# Side-chain changes in a minibinder against a Phapecoctavirus tail fiber assembly protein

The target is the tail fiber assembly protein from Phapecoctavirus.

Target sequence: MNIVYDGFELYTPEPNEDTLFLIGLGVGFLRDSSGRDWYDLSKELDAKYPDAYFVSLNTDNLVLGVGEDAVGLFPHNMRVVVTDSVPKGMTEYPRQWRYNGTTFEKHNTWTQEDVDTTLETELTWAGNQIGALTDLQELQGLSEEQEKWLKAVKLYRASLVLLDLKDLNNIQWPDRPTQ

Starting binder sequence: EPRVAVRIPNRGRYFWADVPLSEFPEMLDRLSLEQLEALKADLNKQPTPEQQENMQRLLDFVERVIASR

A model of the two together, with the target as the first chain:
């Protein structure tokens, strides 16, 4: 049986010495639709379900990620499913899976929003990698390993730009480079 | 502008912070030595290739702040 928590949104906690310190560090606070603070809820979930998986979903139930600890998630504008098992491959390729209310299915009906979100995420990741390394390269140079990584991420970004997006269910998503 | 998302340890719990990379050293200066050591340990537990490369740069910052104490 799966348990679903929904409606997480940012909020400002009651001000006190600790919350003001955390806010000043850039910490974000979330509460679910029933008003439960996420940091409190996640601690309770990890204590109550130590062997569970915690699956984050967007509002269309597309799987965004799988974690083994609830405290490791930040489910802003997401649903969280507490479950005792996940399909093989879902942890590695979460966006290929959708929750149907009972189980996780490998979905083969991508919406335009799914594609746009995935591209934005991947292009942002690649751009951040390239930007940081390009600045370092210009200022002081890169190690051999850093040069190989920069080239790999540039090739990955190029592959994203060249994707054929005509058939949303047949996009050949490249994998992020690994080293 | 590059950003850093890290878990900040505070009183036995972890909280998610998201700041520009340029502000990361200043954020570290506000942490106690105990918090810095816990953050260092947390960063070492995330070994994906992308995280390893970014983590080494973040770890270098954290270690410099620890040494300055």
């Amino acid at each position: 049986m799966n348990i679903v928590y929904d409606g997480f949104e940012l909020y400002t906690p009651e001000p006190n010495e600790d919350t003001l310190f955390l806010i000043g560090l850039g910490v974000g606070f979330l509460r679910d639709s029933s008003g439960r603070d996420w940091y409190d809820l996640s601690k309770e979930l990890d204590a109550k379900y130590p062997d569970a998986y915690f699956v984050s979903l967007n509002t269309d139930n597309l799987v965004l990620g799988v974690g083994e600890d609830a405290v490791g998630l930040f489910p802003h504008n997401m649903r969280v499913v507490v479950t005792d098992s996940v399909p093989k491959g879902m942890t590695e390729y979460p966006r290929q899976w959708r929750y149907n209310g009972t189980t996780f299915e490998k979905h083969n009906t991508w919406t335009q929003e799914d594609v746009d979100t995935t591209l934005e995420t991947e292009l942002t990741w690649a751009g951040n990698q390239i930007g940081a390394l390009t600045d370092l390269q210009e200022l002081q140079g890169l190690s051999e390993e850093q040069e190989k990584w920069l080239k790999a991420v540039k090739l990955y970004r190029a592959s994203l730009v060249l994707l054929d997006l005509k058939d949303l269910n047949n996009i050949q998503w490249p994998d992020r480079p690994t080293q | 502008e590059p950003r850093v998302a890290v878990r900040i340890p505070n009183r036995g719990r972890y909280f998610w912070a998201d700041v520009p990379l340029s502000e990361f050293p200043e954020m570290l200066d506000r942490l106690s030595l105990e918090q810095l050591e816990a953050l260092k340990a947390d960063l070492n537990k995330q070994p994906t290739p992308e995280q390893q490369e970014n983590m080494q740069r973040l770890l270098d910052f954290v270690e410099r702040v620890i040494a300055s104490r």

All structures and binding outcomes described here are computed predictions, and none comes from a measurement.

## The first two strands and their connecting loop

Step 1 makes the binder changes Asn10→His, Arg13→Lys and Glu53→Arg. Asn10 rests on target Leu22, and Glu53 has no stable contact. Arg13 packs against target Tyr39, hydrogen-bonds to its backbone and forms a salt bridge with target Asp40, but lies near the like-charged target Lys43.

The combination is expected to enhance affinity greatly and becomes the current lead. In a shifted pose, His10 hydrogen-bonds to target Asp18 and lies against target Phe21 and Leu22, while Lys13 keeps the salt bridge and packs along target Lys43. Binder Gly12 gains a backbone hydrogen bond to that lysine, and binder Phe15 reaches target Phe29. A polar ring plausibly suits a site where an acid borders hydrophobic residues, although no single change can be credited.

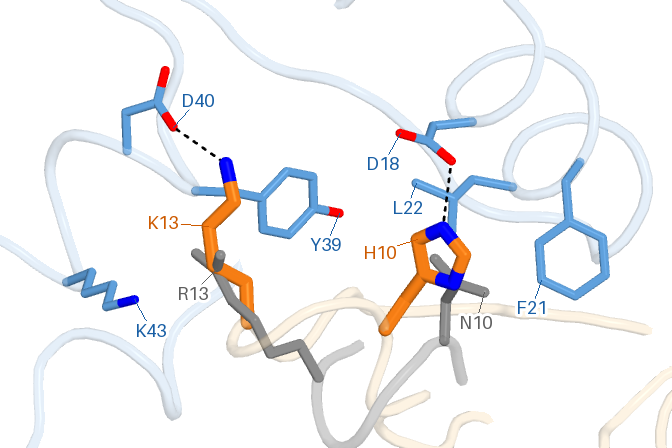
Arg13→Lys and Asn10→His, with old side chains in gray, new ones in orange, and target Asp18, Phe21, Leu22, Tyr39, Asp40 and Lys43 in blue. Throughout, dashed lines are the polar contacts of just the one model drawn; the text goes by what most predictions agree on, which may be fewer bonds.

Step 2 tries Phe15→Ile and Arg30→Asn. Phe15, on the second strand, sits among target Leu22, Val27, Phe29 and Tyr39. Arg30, on the first helix, contacts target Leu25 and hydrogen-bonds to the backbone of target Gly24. A large reduction in affinity is expected, and the variant cannot be placed reliably. The smaller side chains may fail to fill the hydrophobic patch or reach the backbone.

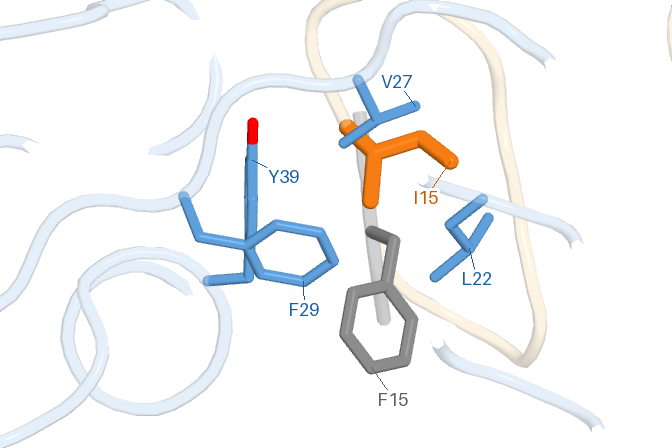
Phe15→Ile among target Leu22, Val27, Phe29 and Tyr39.

Step 3 combines His10→Phe, Arg11→His and Ala17→His. His10 contacts target Asp18, Phe21 and Leu22, loop residue Arg11 forms a salt bridge with the same aspartate, and Ala17 rests on target Val27. This set is also expected to reduce affinity sharply, with no dependable pose. Phenylalanine cannot supply the hydrogen bond and histidine is mostly neutral, so the aspartate probably loses its partners. Crowding at binder position 17 may contribute.

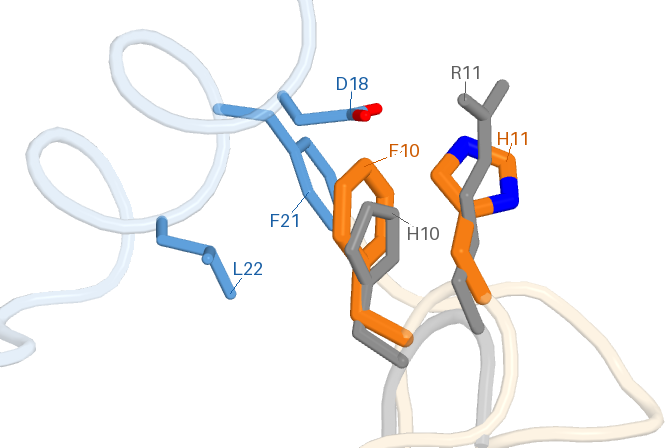
His10→Phe and Arg11→His, overlaid on the earlier pose, near target Asp18, Phe21 and Leu22.

## The second strand and the neighboring helices

Step 4 introduces Tyr14→Trp and Arg30→Lys. Tyr14 only grazes target Tyr39, while Arg30 engages target Gly24 and Leu25. The pair is expected to enhance affinity, and both changes carry forward in the current lead. Trp14 lightly touches target Tyr39 and Val71, Lys30 keeps the arginine's interactions, and binder Ala17 loses its contact with target Val27. These small differences do not explain the gain.

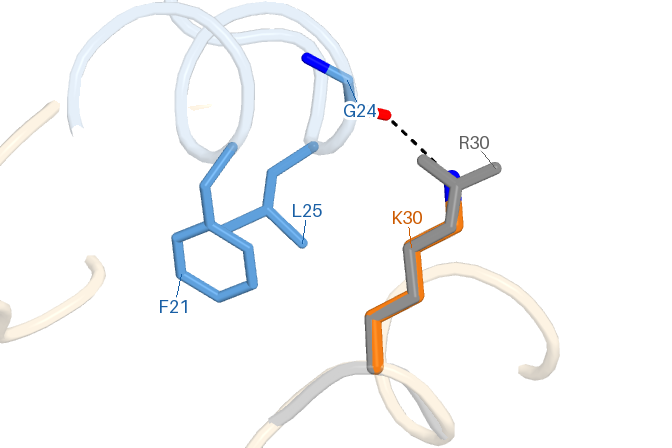
Arg30→Lys beside target Phe21, Gly24 and Leu25, with the old binder overlaid on the new pose.

Step 5 makes Asp18→Asn, Gln35→His and Gln52→Leu. Binder Asp18 pairs backbone to backbone with target Gly26, Gln35 on the second helix brushes target Phe21, and Gln52 on the third has no lasting contact. Expected affinity falls. Asn18 retains the backbone bond, His35 packs against target Phe21, and Leu52 skims target Asn128 and Gln129. Added contact thus brings no net benefit, and the lost negative charge is one possible cost.

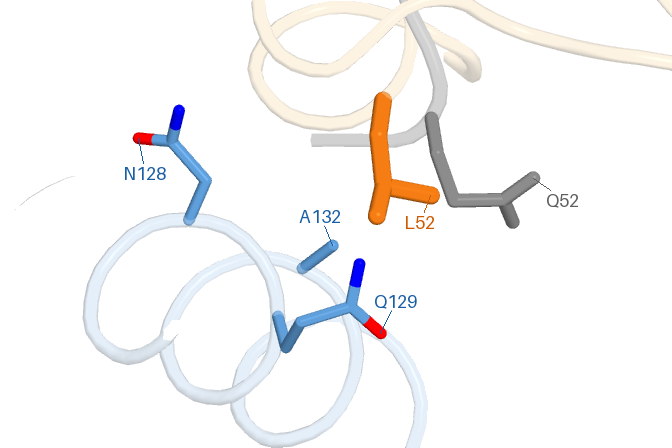
Gln52→Leu in an overlay near target Asn128, Gln129 and Ala132.

Step 6 pairs Arg11→Lys with Gln35→His. Arg11 lies against target Asp18 in a salt bridge, and Gln35 is at the edge of target Phe21. The changes are expected to reduce affinity, even though Lys11 keeps the bridge and His35 settles onto the phenylalanine. Arginine's broad guanidinium group may hold the carboxylate better than an amine does, but His35 could share the blame.

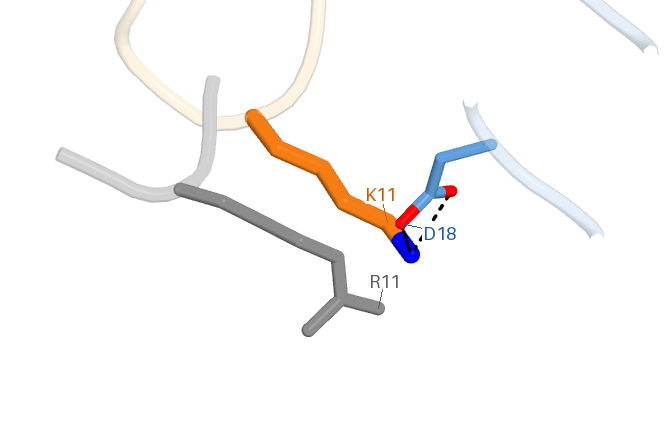
Arg11→Lys next to target Asp18.

Step 7 tests Gln35→His, Leu43→Ile and Gln52→Leu. Of the old residues, only Gln35 has a regular partner, lightly meeting target Phe21. Affinity is expected to drop steeply. His35 again packs against that ring, and the other positions stay free of the target, so the contacts offer no explanation. A β-branched isoleucine might disturb the binder's second helix or its internal packing.

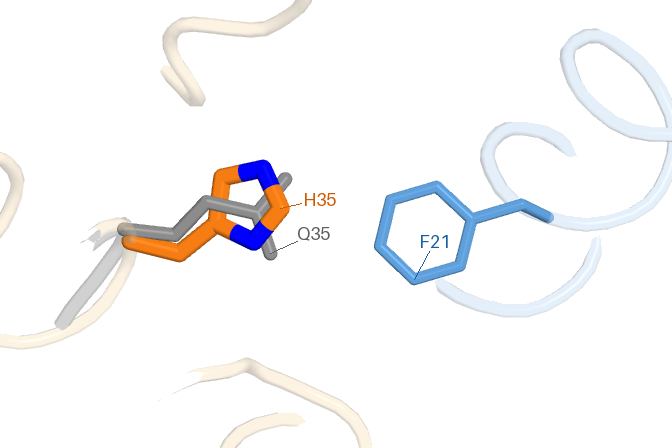
Gln35→His in an overlay beside target Phe21.

Step 8 makes Lys13→Tyr and Glu50→Thr. Lys13 bridges to target Asp40 and lies along target Lys43, whereas Glu50 has no stable partner on the target. The pair is expected to reduce affinity. The pose moves, and Tyr13 contacts target Tyr39, Lys43 and Val71, with hydrogen bonds to target Ser42 and the Lys43 backbone. Binder Ala17 regains target Val27. These additions may not repay the lost salt bridge, although removing Glu50 could also matter.

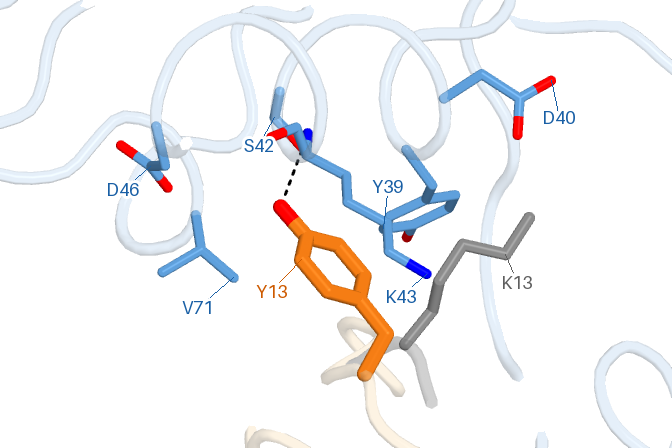
Lys13→Tyr among target Tyr39, Asp40, Ser42, Lys43, Asp46 and Val71.

In step 9, Asp18→Asn and Gln35→His come with Val62→Ile. Binder Asp18 bonds to the backbone of target Gly26, Gln35 grazes target Phe21, and Val62 lies outside the interface. Reduced affinity is expected. The backbone bond survives and His35 packs as before. The resemblance to step 5 suggests a cost in the shared changes, though the contacts show none.

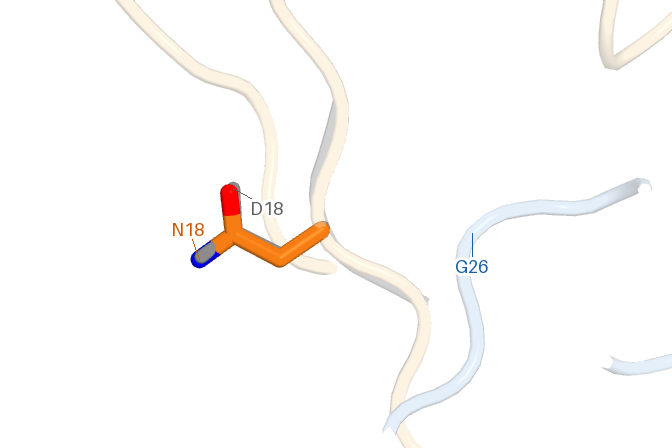
Binder Asp18→Asn in an overlay opposite target Gly26.

## The rim of the interface and the supporting helices

Step 10 brings Arg7→Ser, Val19→Thr and Arg53→Gln. On the strands, Arg7 brushes target Val71 and Gly72, and Val19 brushes target Leu25 and Gly26. Arg53 makes no persistent contact. Together the changes are expected to reduce affinity. Ser7 and Thr19 lose those light contacts, while Gln53 just reaches target Gln129. Weaker packing at the rim or the loss of positive charge may be responsible.

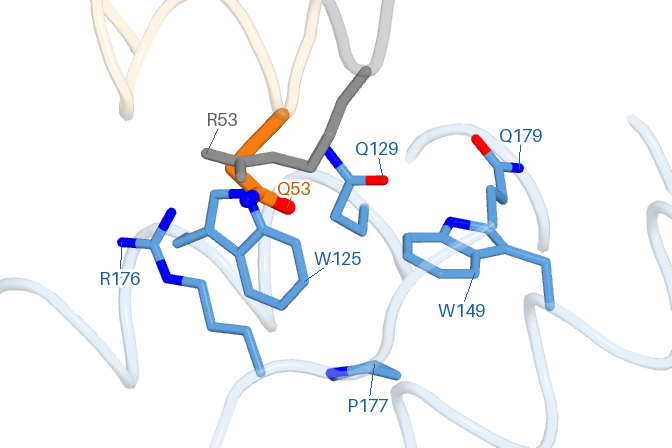
Arg53→Gln with target Trp125, Gln129, Trp149, Arg176, Pro177 and Gln179.

Step 11 combines Gln35→His, Gln52→Leu and Gln56→Asp. Gln35 skims target Phe21, and the other glutamines have no regular target partner. Expected affinity is essentially unchanged, so the current lead stays. Of the new residues, only His35 packs against the target, at Phe21. Step 7 shares His35 and Leu52, which casts suspicion on its Leu43→Ile, unless Asp56 is compensating here.

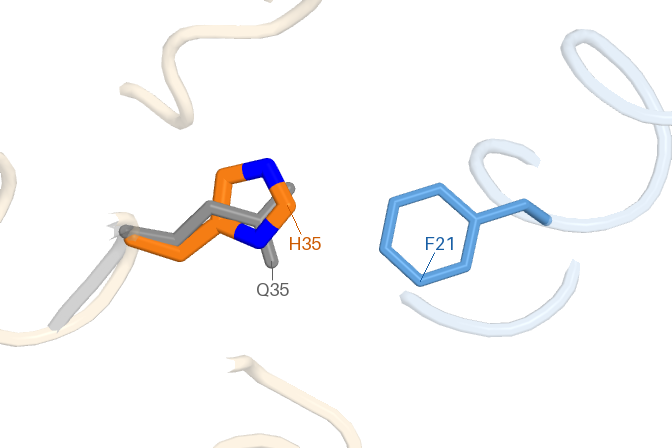
Gln35→His and target Phe21, with the old binder overlaid on the new pose.

Step 12 tries Arg7→Phe, Trp14→Tyr and Arg53→Gly. Arg7 lightly touches target Val71 and Gly72, Trp14 grazes target Tyr39 and Val71, and Arg53 has no stable contact. The set is expected to reduce affinity. In a shifted pose, Phe7 rests on target Gly72 and Tyr14 brushes target Tyr39, while binder Trp16 loses target Gly72 and binder Lys13 loses target Lys43. Phe7 may displace Trp16, but the reversion at position 14 or a helix-loosening glycine could also contribute.

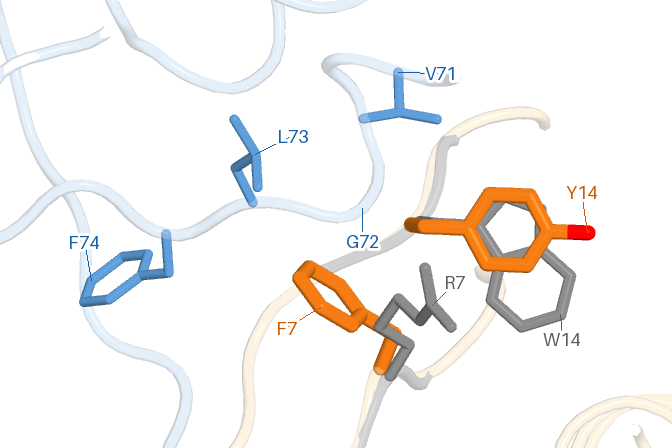
Arg7→Phe and Trp14→Tyr in an overlay near target Val71, Gly72, Leu73 and Phe74.

Step 13 makes Met27→Phe, Lys30→Arg and Ala67→Leu. Met27 and Lys30 both lie against target Leu25, Lys30 also bonds to the backbone of target Gly24, and Ala67 is off the interface. A large loss of affinity is expected, yet Phe27 and Arg30 keep these contacts and Leu67 adds none. Because Arg30 is tolerated in step 1, strain from the bulkier residues at 27 or 67 is a reasonable guess.

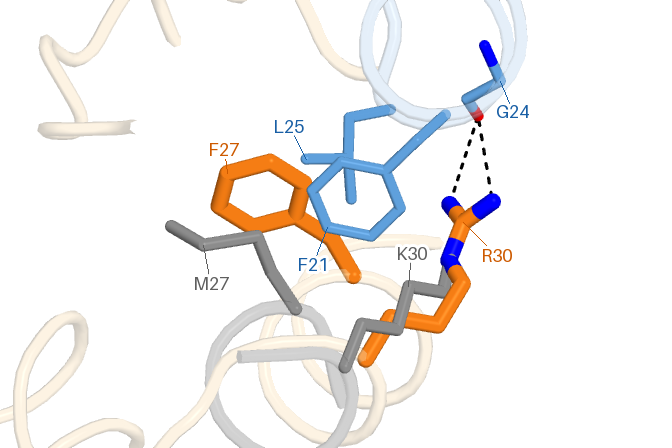
Lys30→Arg and Met27→Phe around target Phe21, Gly24 and Leu25.

Step 14 pairs Gln35→His with Glu50→Gln. Gln35 just meets target Phe21, and Glu50 on the third helix has no lasting contact. This is expected to reduce affinity. His35 packs against the phenylalanine and Gln50 finds no partner. As in step 8, the glutamate may matter indirectly, through charge or helix stability.

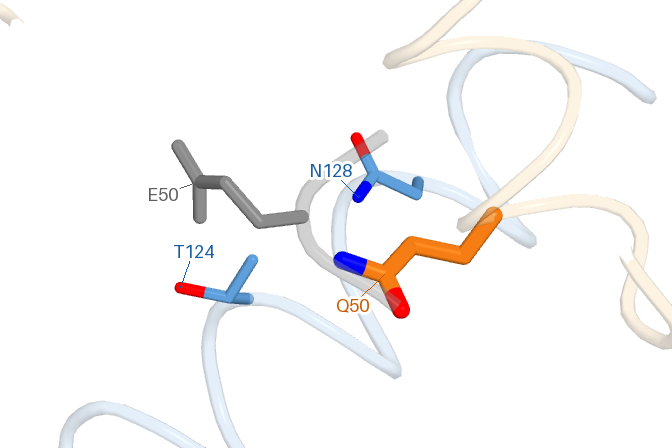
Glu50→Gln in an overlay with target Thr124 and Asn128.

Step 15 tests Gln35→His and Gln56→Asp, replacing a glutamine that grazes target Phe21 and another with no regular contact. No appreciable change in affinity is expected, and neither change is kept. His35 lies on target Phe21, while Asp56 remains unengaged. Step 11 differs only by Gln52→Leu, which therefore appears neutral in this background.

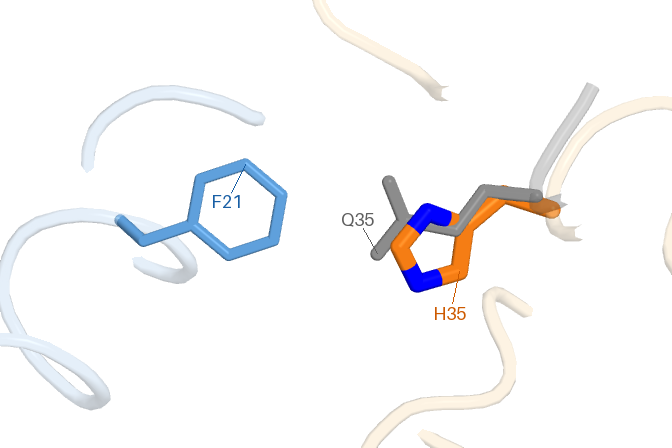
Gln35→His next to target Phe21.

Step 16 makes Asp18→Asn and Lys45→Glu. Binder Asp18 holds the backbone pairing with target Gly26, and Lys45 on the second helix has no persistent contact. The changes are expected to reduce affinity. Asn18 preserves the pairing and Glu45 gains nothing, leaving the loss unexplained by contacts. Every variant carrying Asn18 fares worse, which suggests a preference for aspartate, although that change is never tested alone.

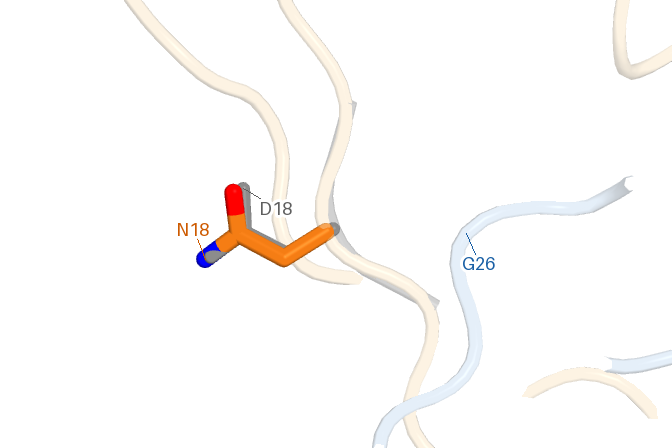
Binder Asp18→Asn and target Gly26, with the old binder overlaid on the new pose.

## The whole interface

The best design is the current lead from step 4, carrying Asn10→His, Arg13→Lys, Tyr14→Trp, Arg30→Lys and Glu53→Arg. Together these changes are expected to enhance affinity greatly over the start, and the interface is predicted with confidence.

Final binder sequence: EPRVAVRIPHRGKWFWADVPLSEFPEMLDKLSLEQLEALKADLNKQPTPEQQRNMQRLLDFVERVIASR

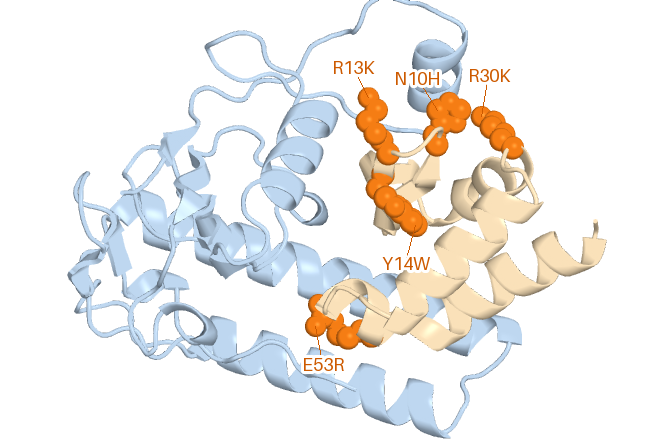
The final complex, with the target in pale blue, the binder in pale orange and side chains that differ from the start as orange spheres.

The predictions favor a binder that covers the target's hydrophobic patches and pairs with the acids beside them. A hydrogen-bonding ring at binder position 10 and arginine at 11 serve target Asp18, while lysine at 13 serves target Asp40. Large aromatics supply much of the packing, with Phe15 against target Leu22, Val27 and Tyr39, and Trp16 against target Gly72 and Phe74. Binder Met27, Lys30 and Leu31 gather around target Leu25, and the long side chain at 30 also reaches the backbone of target Gly24. The backbones of binder Gly12, Trp16 and Asp18 hydrogen-bond to target Lys43, Tyr39 and Gly26, respectively. Trp14 is favored together with Lys30, despite its slight contact.

Because the changes come in groups, the cautions are tentative. The predictions disfavor variants that shrink binder positions 15 and 30, give up the salt bridges, replace binder Asp18 or Glu50, add bulk at 27 and 67, or put isoleucine at 43. Extra contact alone is a poor guide, since neither Tyr13 nor His35 appears in any variant expected to enhance affinity.